# Mutating a minibinder against a lysozyme inhibitor from Wenxinia marina

The target was the membrane-bound inhibitor of c-type lysozyme from Wenxinia marina, or possibly one domain of it.

Target sequence: MMPRIMVTGAACLAATAAAADADMRRIDYTCDRGALIEAAYFDVDGEPEAVALTLEGRLIGLFAENTGAQVRYGWPSDGSNYVWLIEGGAAQLLWSNGAEQSESVLLQECLPE

Its binding site lay mostly on β-strands, where the hydrophobic F42, A50, A52, L59 and F63 were bordered by W75 and the acidic D45 and E49. The binder was a helical protein of 65 residues.

Starting binder sequence: QISKKEVIKILKKLEKKLEGSKYSKAAEYLFEFAEAFEEYDYKEIKFLEKVLEKLIEKAEKNEKK

This is the structural model for those sequences.
């Protein structure tokens, strides 16, 4: 008699994104050198819309920019502004210089607490 | 020189336009987040206004569907 091996069916995880209205999420980050950023994300219909960052008691408000696989938040202007960039669960705070079309890293390795 | 009280009054007007919409909780949170700050400059006020106006715009489009 051959042993019978039962194949366990893979449970299909139906992770349905809620048919989301506008949502808000708060994530606290610790960056390099121990810098702290509190981020409040605002999603509309399941899509990134804006983020409000608190850094050193200041509000830095940025809008989502649709840039493919990464999530990027900036300010719609020709000038210089902060950028909040999220890649693979880690974030960076950048300074975008519109005149030079360059970006400098201000804080990096920002990880959720 | 715009006082925090006047800024909050302006933002509350915008938030009230979202009452009863599917965006009302997001607007309420944004308003509560804004009240936590002790000082505002012009750009921070503009950010808050733009977010609320964006939500109002989307709410109005959804009502017309």
């Amino acid at each position: 008699m051959m042993p019978r091996i039962m194949v366990t069916g893979a449970a299909c995880l139906a992770a349905t994104a809620a048919a989301a209205d506008a949502d808000m999420r708060r994530i606290d980050y610790t960056c390099d050198r121990g810098a702290l950023i509190e981020a409040a994300y605002f999603d509309v219909d399941g899509e990134p819309e804006a983020v409000a960052l608190t850094l050193e008691g200041r509000l830095i408000g940025l809008f989502a920019e649709n840039t493919g696989a990464q999530v990027r938040y900036g300010w719609p202007s020709d000038g210089s502004n902060y950028v909040w960039l999220i890649e693979g669960g880690a974030a960076q705070l950048l300074w975008s210089n519109g005149a030079e079309q360059s970006e400098s890293v201000l804080l990096q390795e920002c990880l959720p607490e | 020189q715009i006082s925090k009280k006047e800024v909050i009054k302006i933002l509350k007007k915008l938030e009230k336009k979202l009452e009863g919409s599917k965006y009302s909780k997001a607007a309420e949170y944004l308003f509560e987040f804004a009240e936590a700050f002790e000082e505002y400059d012009y750009k921070e006020i503009k950010f808050l206004e733009k977010v609320l106006e964006k939500l109002i715009e989307k709410a109005e489009k959804n009502e017309k569907k």

Every structure and outcome described here was computed, and none was measured. Each round mutated the baseline, the best design up to that point. Residues belong to the binder unless labelled as the target's.

## Round 1: V51I

V51, in helix 3, rested against target F63. Isoleucine there was predicted to be neutral, and the baseline stood. I51 touched target A50 instead, apparently trading one hydrophobic contact for a comparable one.

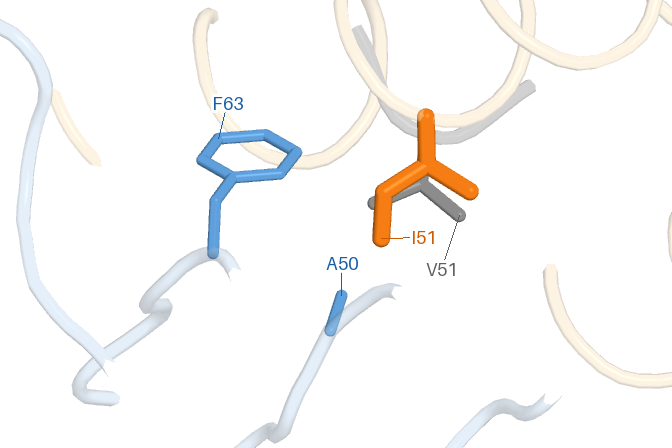
V51I near target A50 and F63, with the old side chain gray, the new one orange and target residues blue. These views use one predicted model apiece and draw its polar contacts as dashes; the description keeps to bonds found in a majority of the models.

## Round 2: Y23L and E44K

The loop residue Y23 touched target A22 and hydrogen-bonded to target D45, while E44 in helix 3 lay against target L59. The pair was predicted to impair binding and was discarded. No reliable pose emerged. Leucine lacks tyrosine's hydroxyl, but the charge reversal could equally have been responsible.

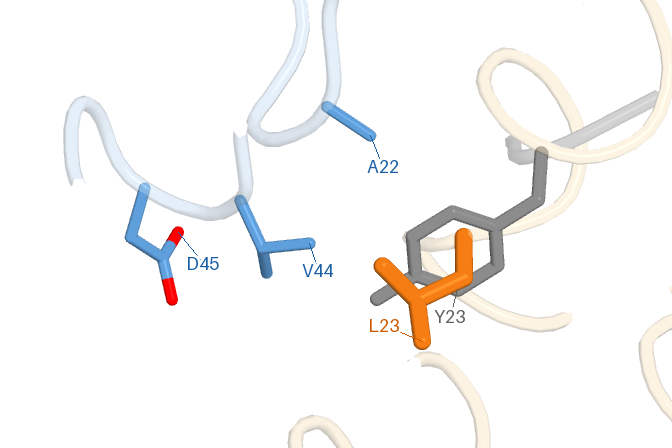
Y23L beside target A22, V44 and D45.

## Round 3: A26S, F37M and L55F

A26 in helix 2 touched target A22, and the loop residue F37 covered target T54 and L59. L55 in helix 3 only grazed target A22 and V44. The combination was predicted to stabilize the complex and became the baseline.

S26 now met target F42, M37 retained target L59, and F55 packed against target F42 and V44. Y29 gained target R26, while F33 lost target A40. The larger ring at 55 plausibly filled a hydrophobic gap, although its contribution was not isolated.

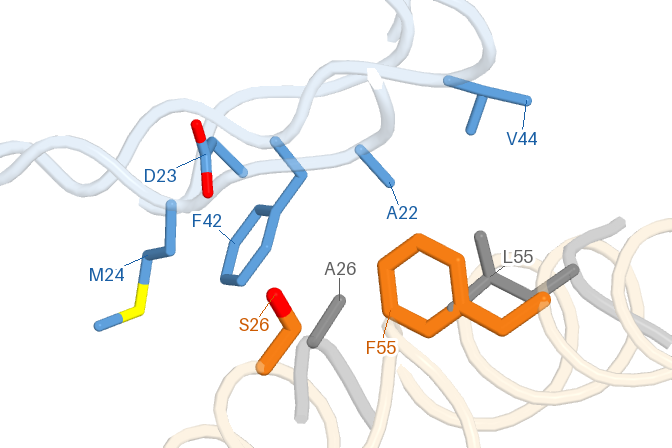
A26S and L55F with target A22, D23, M24, F42 and V44.

## Round 4: Y23R, M37E and K50R

Y23 now leaned on target V44, M37 on target L59, and K50 in helix 3 on target F63. This variant scored far below the baseline and was dropped. Its placement was uncertain, but putting charges against the target's valine and leucine may have been costly.

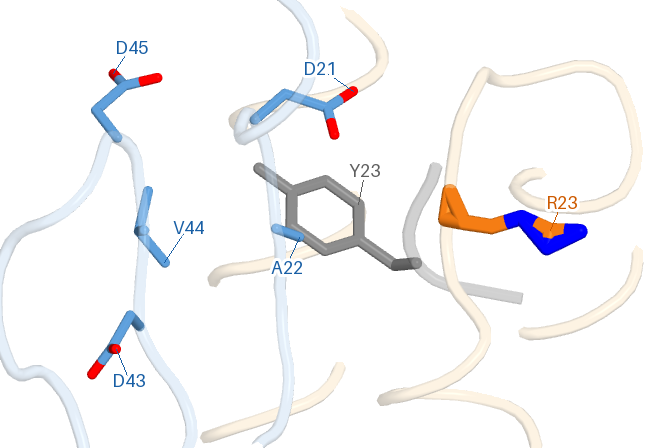
Y23R near target D21, A22 and D43 through D45.

## Round 5: K43G

K43, in helix 3, lay against target W75 and hydrogen-bonded to target N81. Glycine was predicted to be deleterious, so lysine stayed. G43 hardly reached the tryptophan, the hydrogen bond disappeared, and K58 lost a salt bridge to target D45. Glycine's flexibility may also have weakened the helix.

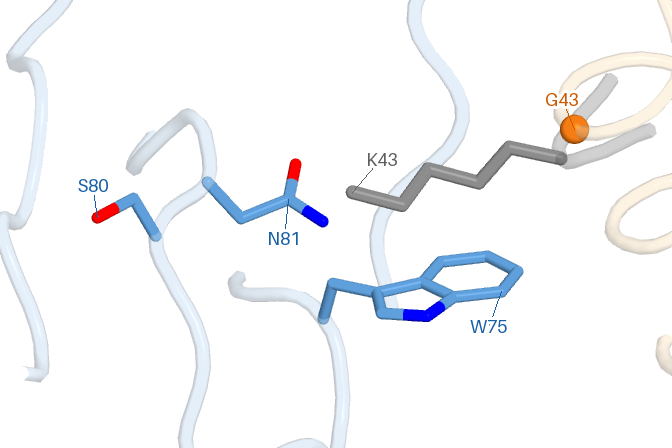
K43G beside target W75, S80 and N81.

## Round 6: F47Y and F55K

F47, in helix 3, nestled among target A50, V51, A52, G61, L62, F63 and W75, while F55 covered target F42 and V44. The mutations were predicted to destabilize the complex severely and were rejected. No dependable pose remained. Both brought polar groups into hydrophobic surroundings, where shedding water is expensive, so either could have been the cause.

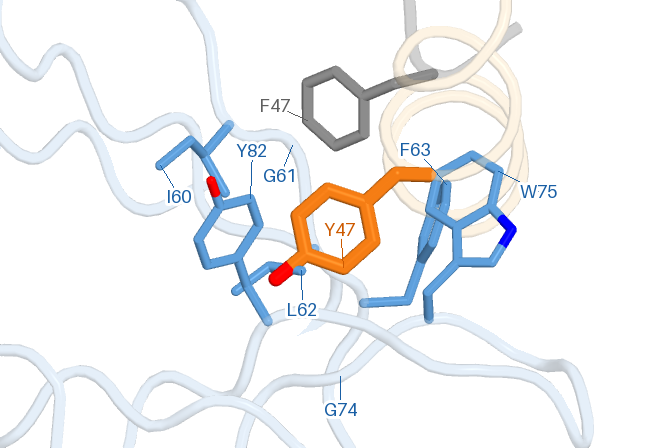
F47Y, overlaid on the earlier design's pose, among target I60 through F63, G74, W75 and Y82.

## Round 7: K25E

K25, in helix 2, had no consistent target contact. The glutamate variant scored level with the baseline and was not kept. E25 had no lasting partner either, which probably explained why reversing the charge mattered so little.

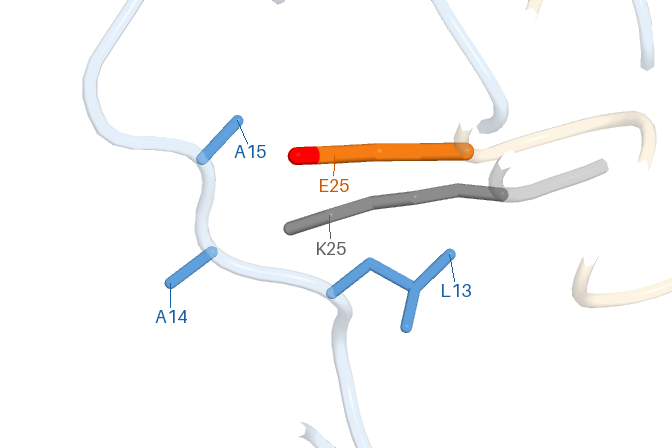
K25E with target L13, A14 and A15.

## Round 8: E44T, F55T and K58R

E44 touched target L59, and F55 touched target F42 and V44. K58, in helix 3, lay on target V44 and formed a salt bridge with target D45. The trio was predicted to impair binding greatly and was set aside. The model could not place it reliably. Threonine offers much less hydrophobic surface than phenylalanine, and two threonines may have strained the helix.

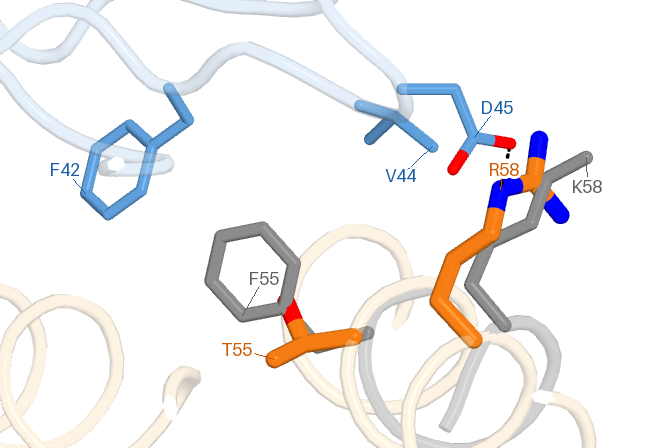
K58R and F55T near target F42, V44 and D45.

## Round 9: Y23I, F47M and K58R

Y23 and K58 both touched target V44, K58 also paired with target D45, and F47 filled the patch around target G61 and F63. The variant scored far below the baseline, which was retained. No trustworthy pose resulted. Flexible methionine may have replaced the flat ring poorly, though the other mutations could have contributed.

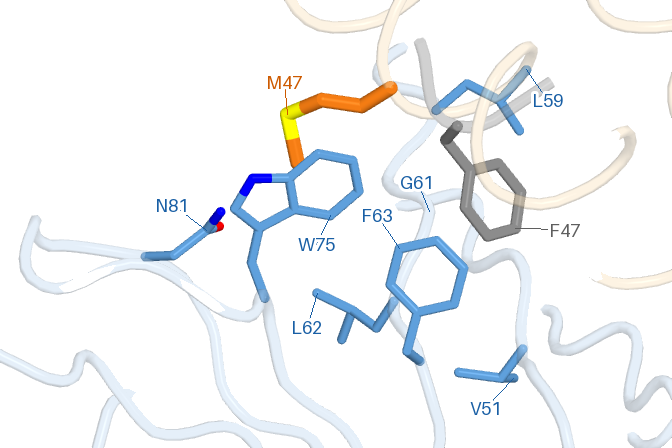
F47M among target V51, L59, G61 through F63, W75 and N81.

## Round 10: F33I

F33, in helix 2, contacted target T54 and L59. Isoleucine was predicted to improve binding and entered the baseline. I33 kept only the leucine contact, so the contacts did not explain the gain. Perhaps the smaller side chain eased crowding.

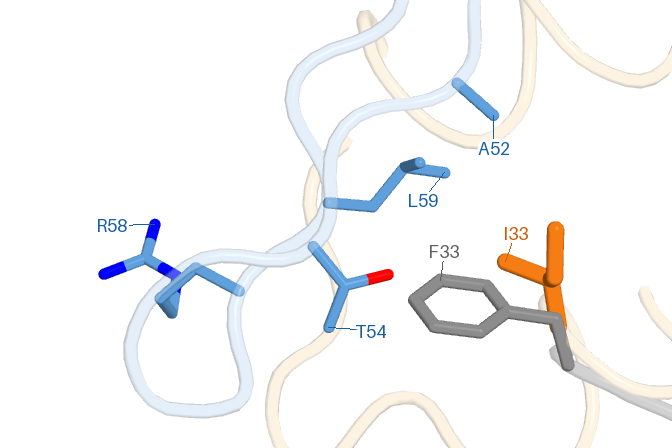
F33I near target A52, T54, R58 and L59.

## Round 11: E38R, K43N and L48G

The loop residue E38 had no persistent target partner, K43 touched target W75, and L48 in helix 3 touched target L59. These mutations were predicted to be strongly deleterious and were abandoned. The pose became unreliable. Glycine removed a hydrophobic side chain and, like asparagine, tends to weaken helices, offering a possible explanation.

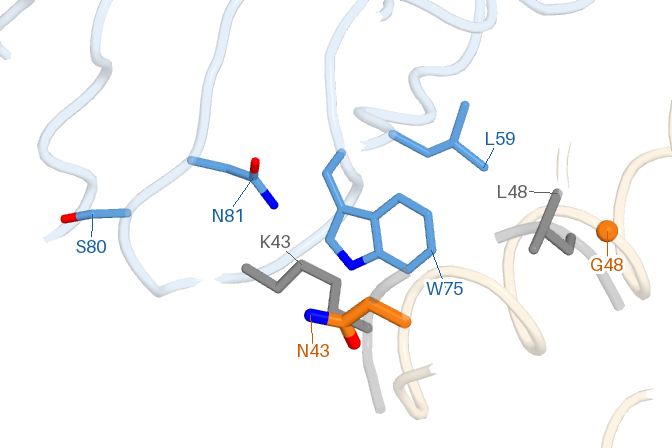
K43N and L48G with target L59, W75, S80 and N81.

## Round 12: V51A

V51 still rested on target F63. Alanine was predicted to destabilize the complex sharply, so valine remained. This single mutation left no credible pose. Since isoleucine had been tolerated, the position probably needed more hydrophobic bulk than a methyl group.

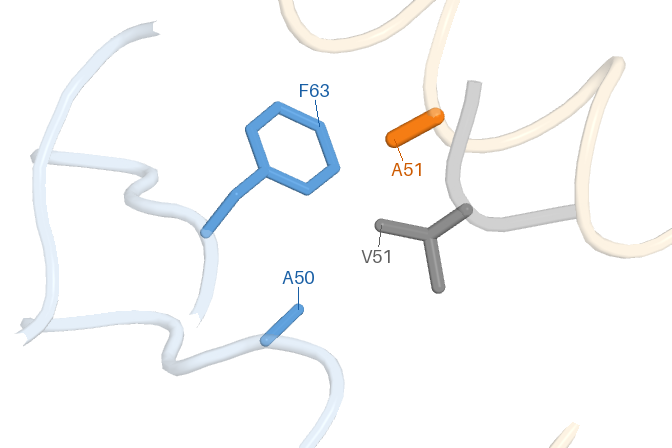
V51A, overlaid on the earlier design's pose, beside target A50 and F63.

## Round 13: K25E and K43Q

K25 now brushed target D21, and K43 touched target W75 without its earlier hydrogen bond. The pair scored above the baseline and replaced it.

Q43 kept the tryptophan contact and restored the bond to target N81, while E25 met target D21. Y23 lost target V44, and Y29 lost target F42. Glutamine's long, polar side chain was the likelier contributor, as K25E alone had been neutral, albeit on an earlier baseline.

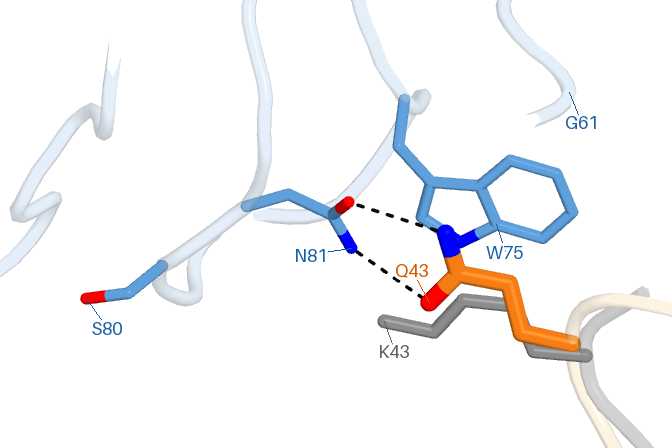
K43Q near target G61, W75, S80 and N81.

## Round 14: K22R and Y40L

Both residues sat in loops: K22 formed a salt bridge with target D23, and Y40 had no regular target contact. The pair was predicted to be beneficial and was carried forward.

R22 kept the bridge and also packed against that aspartate, whereas L40 merely skimmed target L59. Y23 regained target V44 and hydrogen-bonded to the backbone of target D45, M37 reached target R58, and E25 stopped packing against target D21. Either mutation may have helped the loops settle.

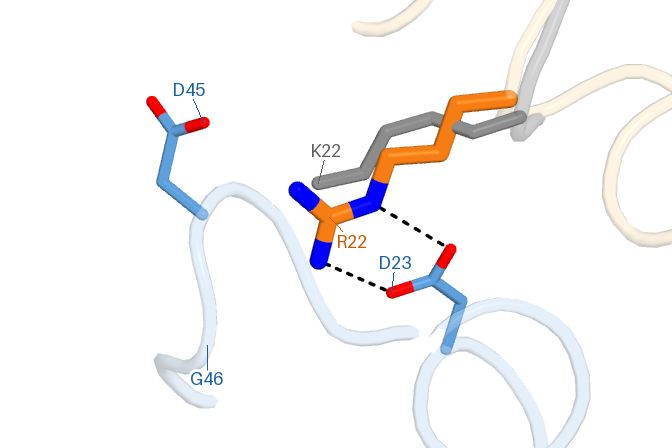
K22R near target D23, D45 and G46, with the old binder overlaid on the new pose.

## Round 15: S26A, V51W and K58L

S26 touched target F42, V51 touched target F63, and K58 lay on target V44 while pairing with target D45. The variant scored far below the baseline and was discarded.

The binder shifted. A26 retained target F42, W51 spread across target F42, A50, V51, A52 and F63, and L58 lost the salt bridge and nearly left target V44. E44 gained a hydrogen bond to target L59's backbone, but Y23 lost its backbone bond, F47 lost target A50, and K54 lost target E49. Tryptophan may have been too bulky, although the missing salt bridge could also have mattered.

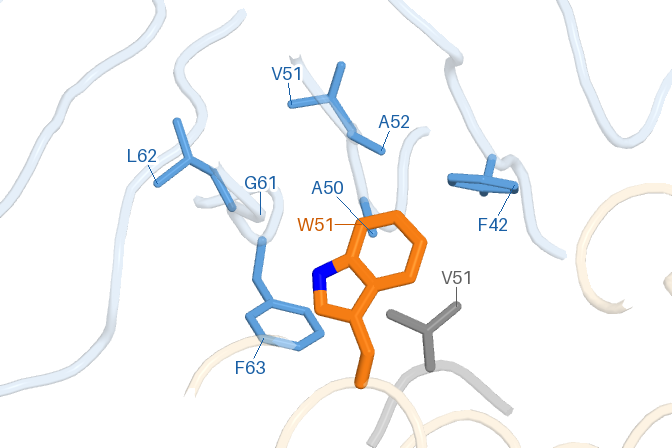
V51W among target F42, A50 through A52 and G61 through F63.

## Round 16: K50M and K54R

K50 lay on target F63, and K54, also in helix 3, on target V44 and E49. The pair was predicted to be neutral, leaving the baseline unchanged. M50 preserved its contact, suggesting that lysine's hydrocarbon stem had done the packing. R54 gained a salt bridge to target E49 but lost target V44, possibly an even trade, and K58 packed against target D45.

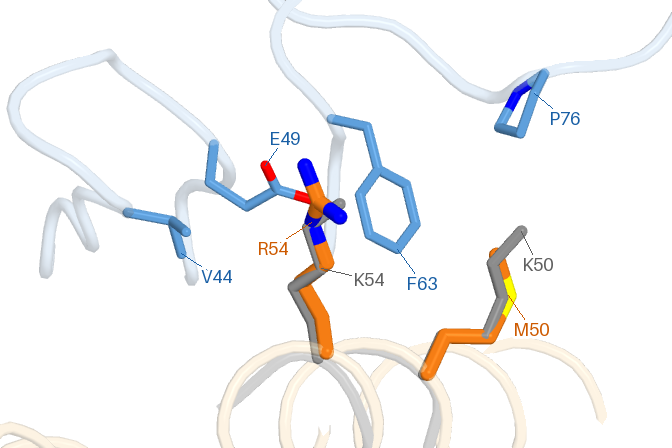
K54R and K50M near target V44, E49, F63 and P76.

## Round 17: M37P

M37 packed against target R58 and L59. Proline was predicted to impair binding and was not adopted. P37 only grazed target G57 and L59, although I33 gained target F42 and A52, and K58 packed against target D45. Proline probably lacked the reach and may have constrained the loop.

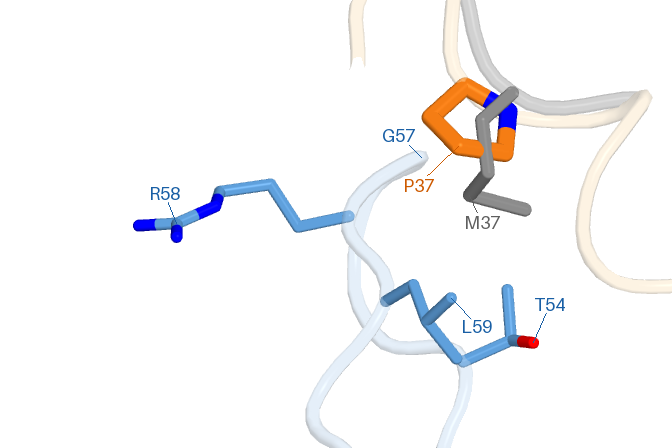
M37P beside target T54 and G57 through L59.

## The final design

The best design came from round 14 and carried K22R, K25E, A26S, F33I, F37M, Y40L, K43Q and L55F. It scored far above the start, with a confidently predicted interface.

Final binder sequence: QISKKEVIKILKKLEKKLEGSRYSESAEYLFEIAEAMEELDYQEIKFLEKVLEKFIEKAEKNEKK

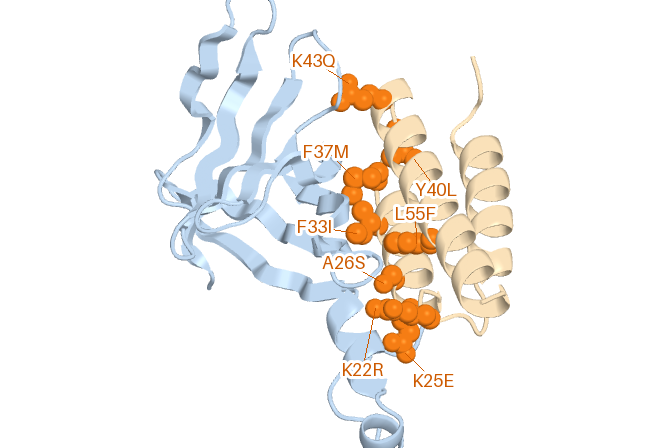
The final complex, with the target pale blue, the binder pale orange and side chains differing from the start as orange spheres.

## What this target wants from a binder

The predictions favored a hydrophobic center: F47 on the patch around target G61 and F63, valine or isoleucine at 51, and F55 with L30 against target F42. L48 and M37 covered target L59, and nearby position 33 favored isoleucine over phenylalanine. Support for F47, L48 and F55 came from contacts and combined mutations, and L30 was never varied.

At the rim, the favored design paired R22 with target D23 and K58 with target D45. Y23 bonded to target D45's backbone, and Q43 reached target W75 and N81. Positions 50 and 54 tolerated other long side chains, and position 25 either charge.

The predictions argued against alanine at 51, glycine at 43 and proline at 37. Less directly, they warned against polar groups in the center and bulk that displaced the binder, even when it added contacts.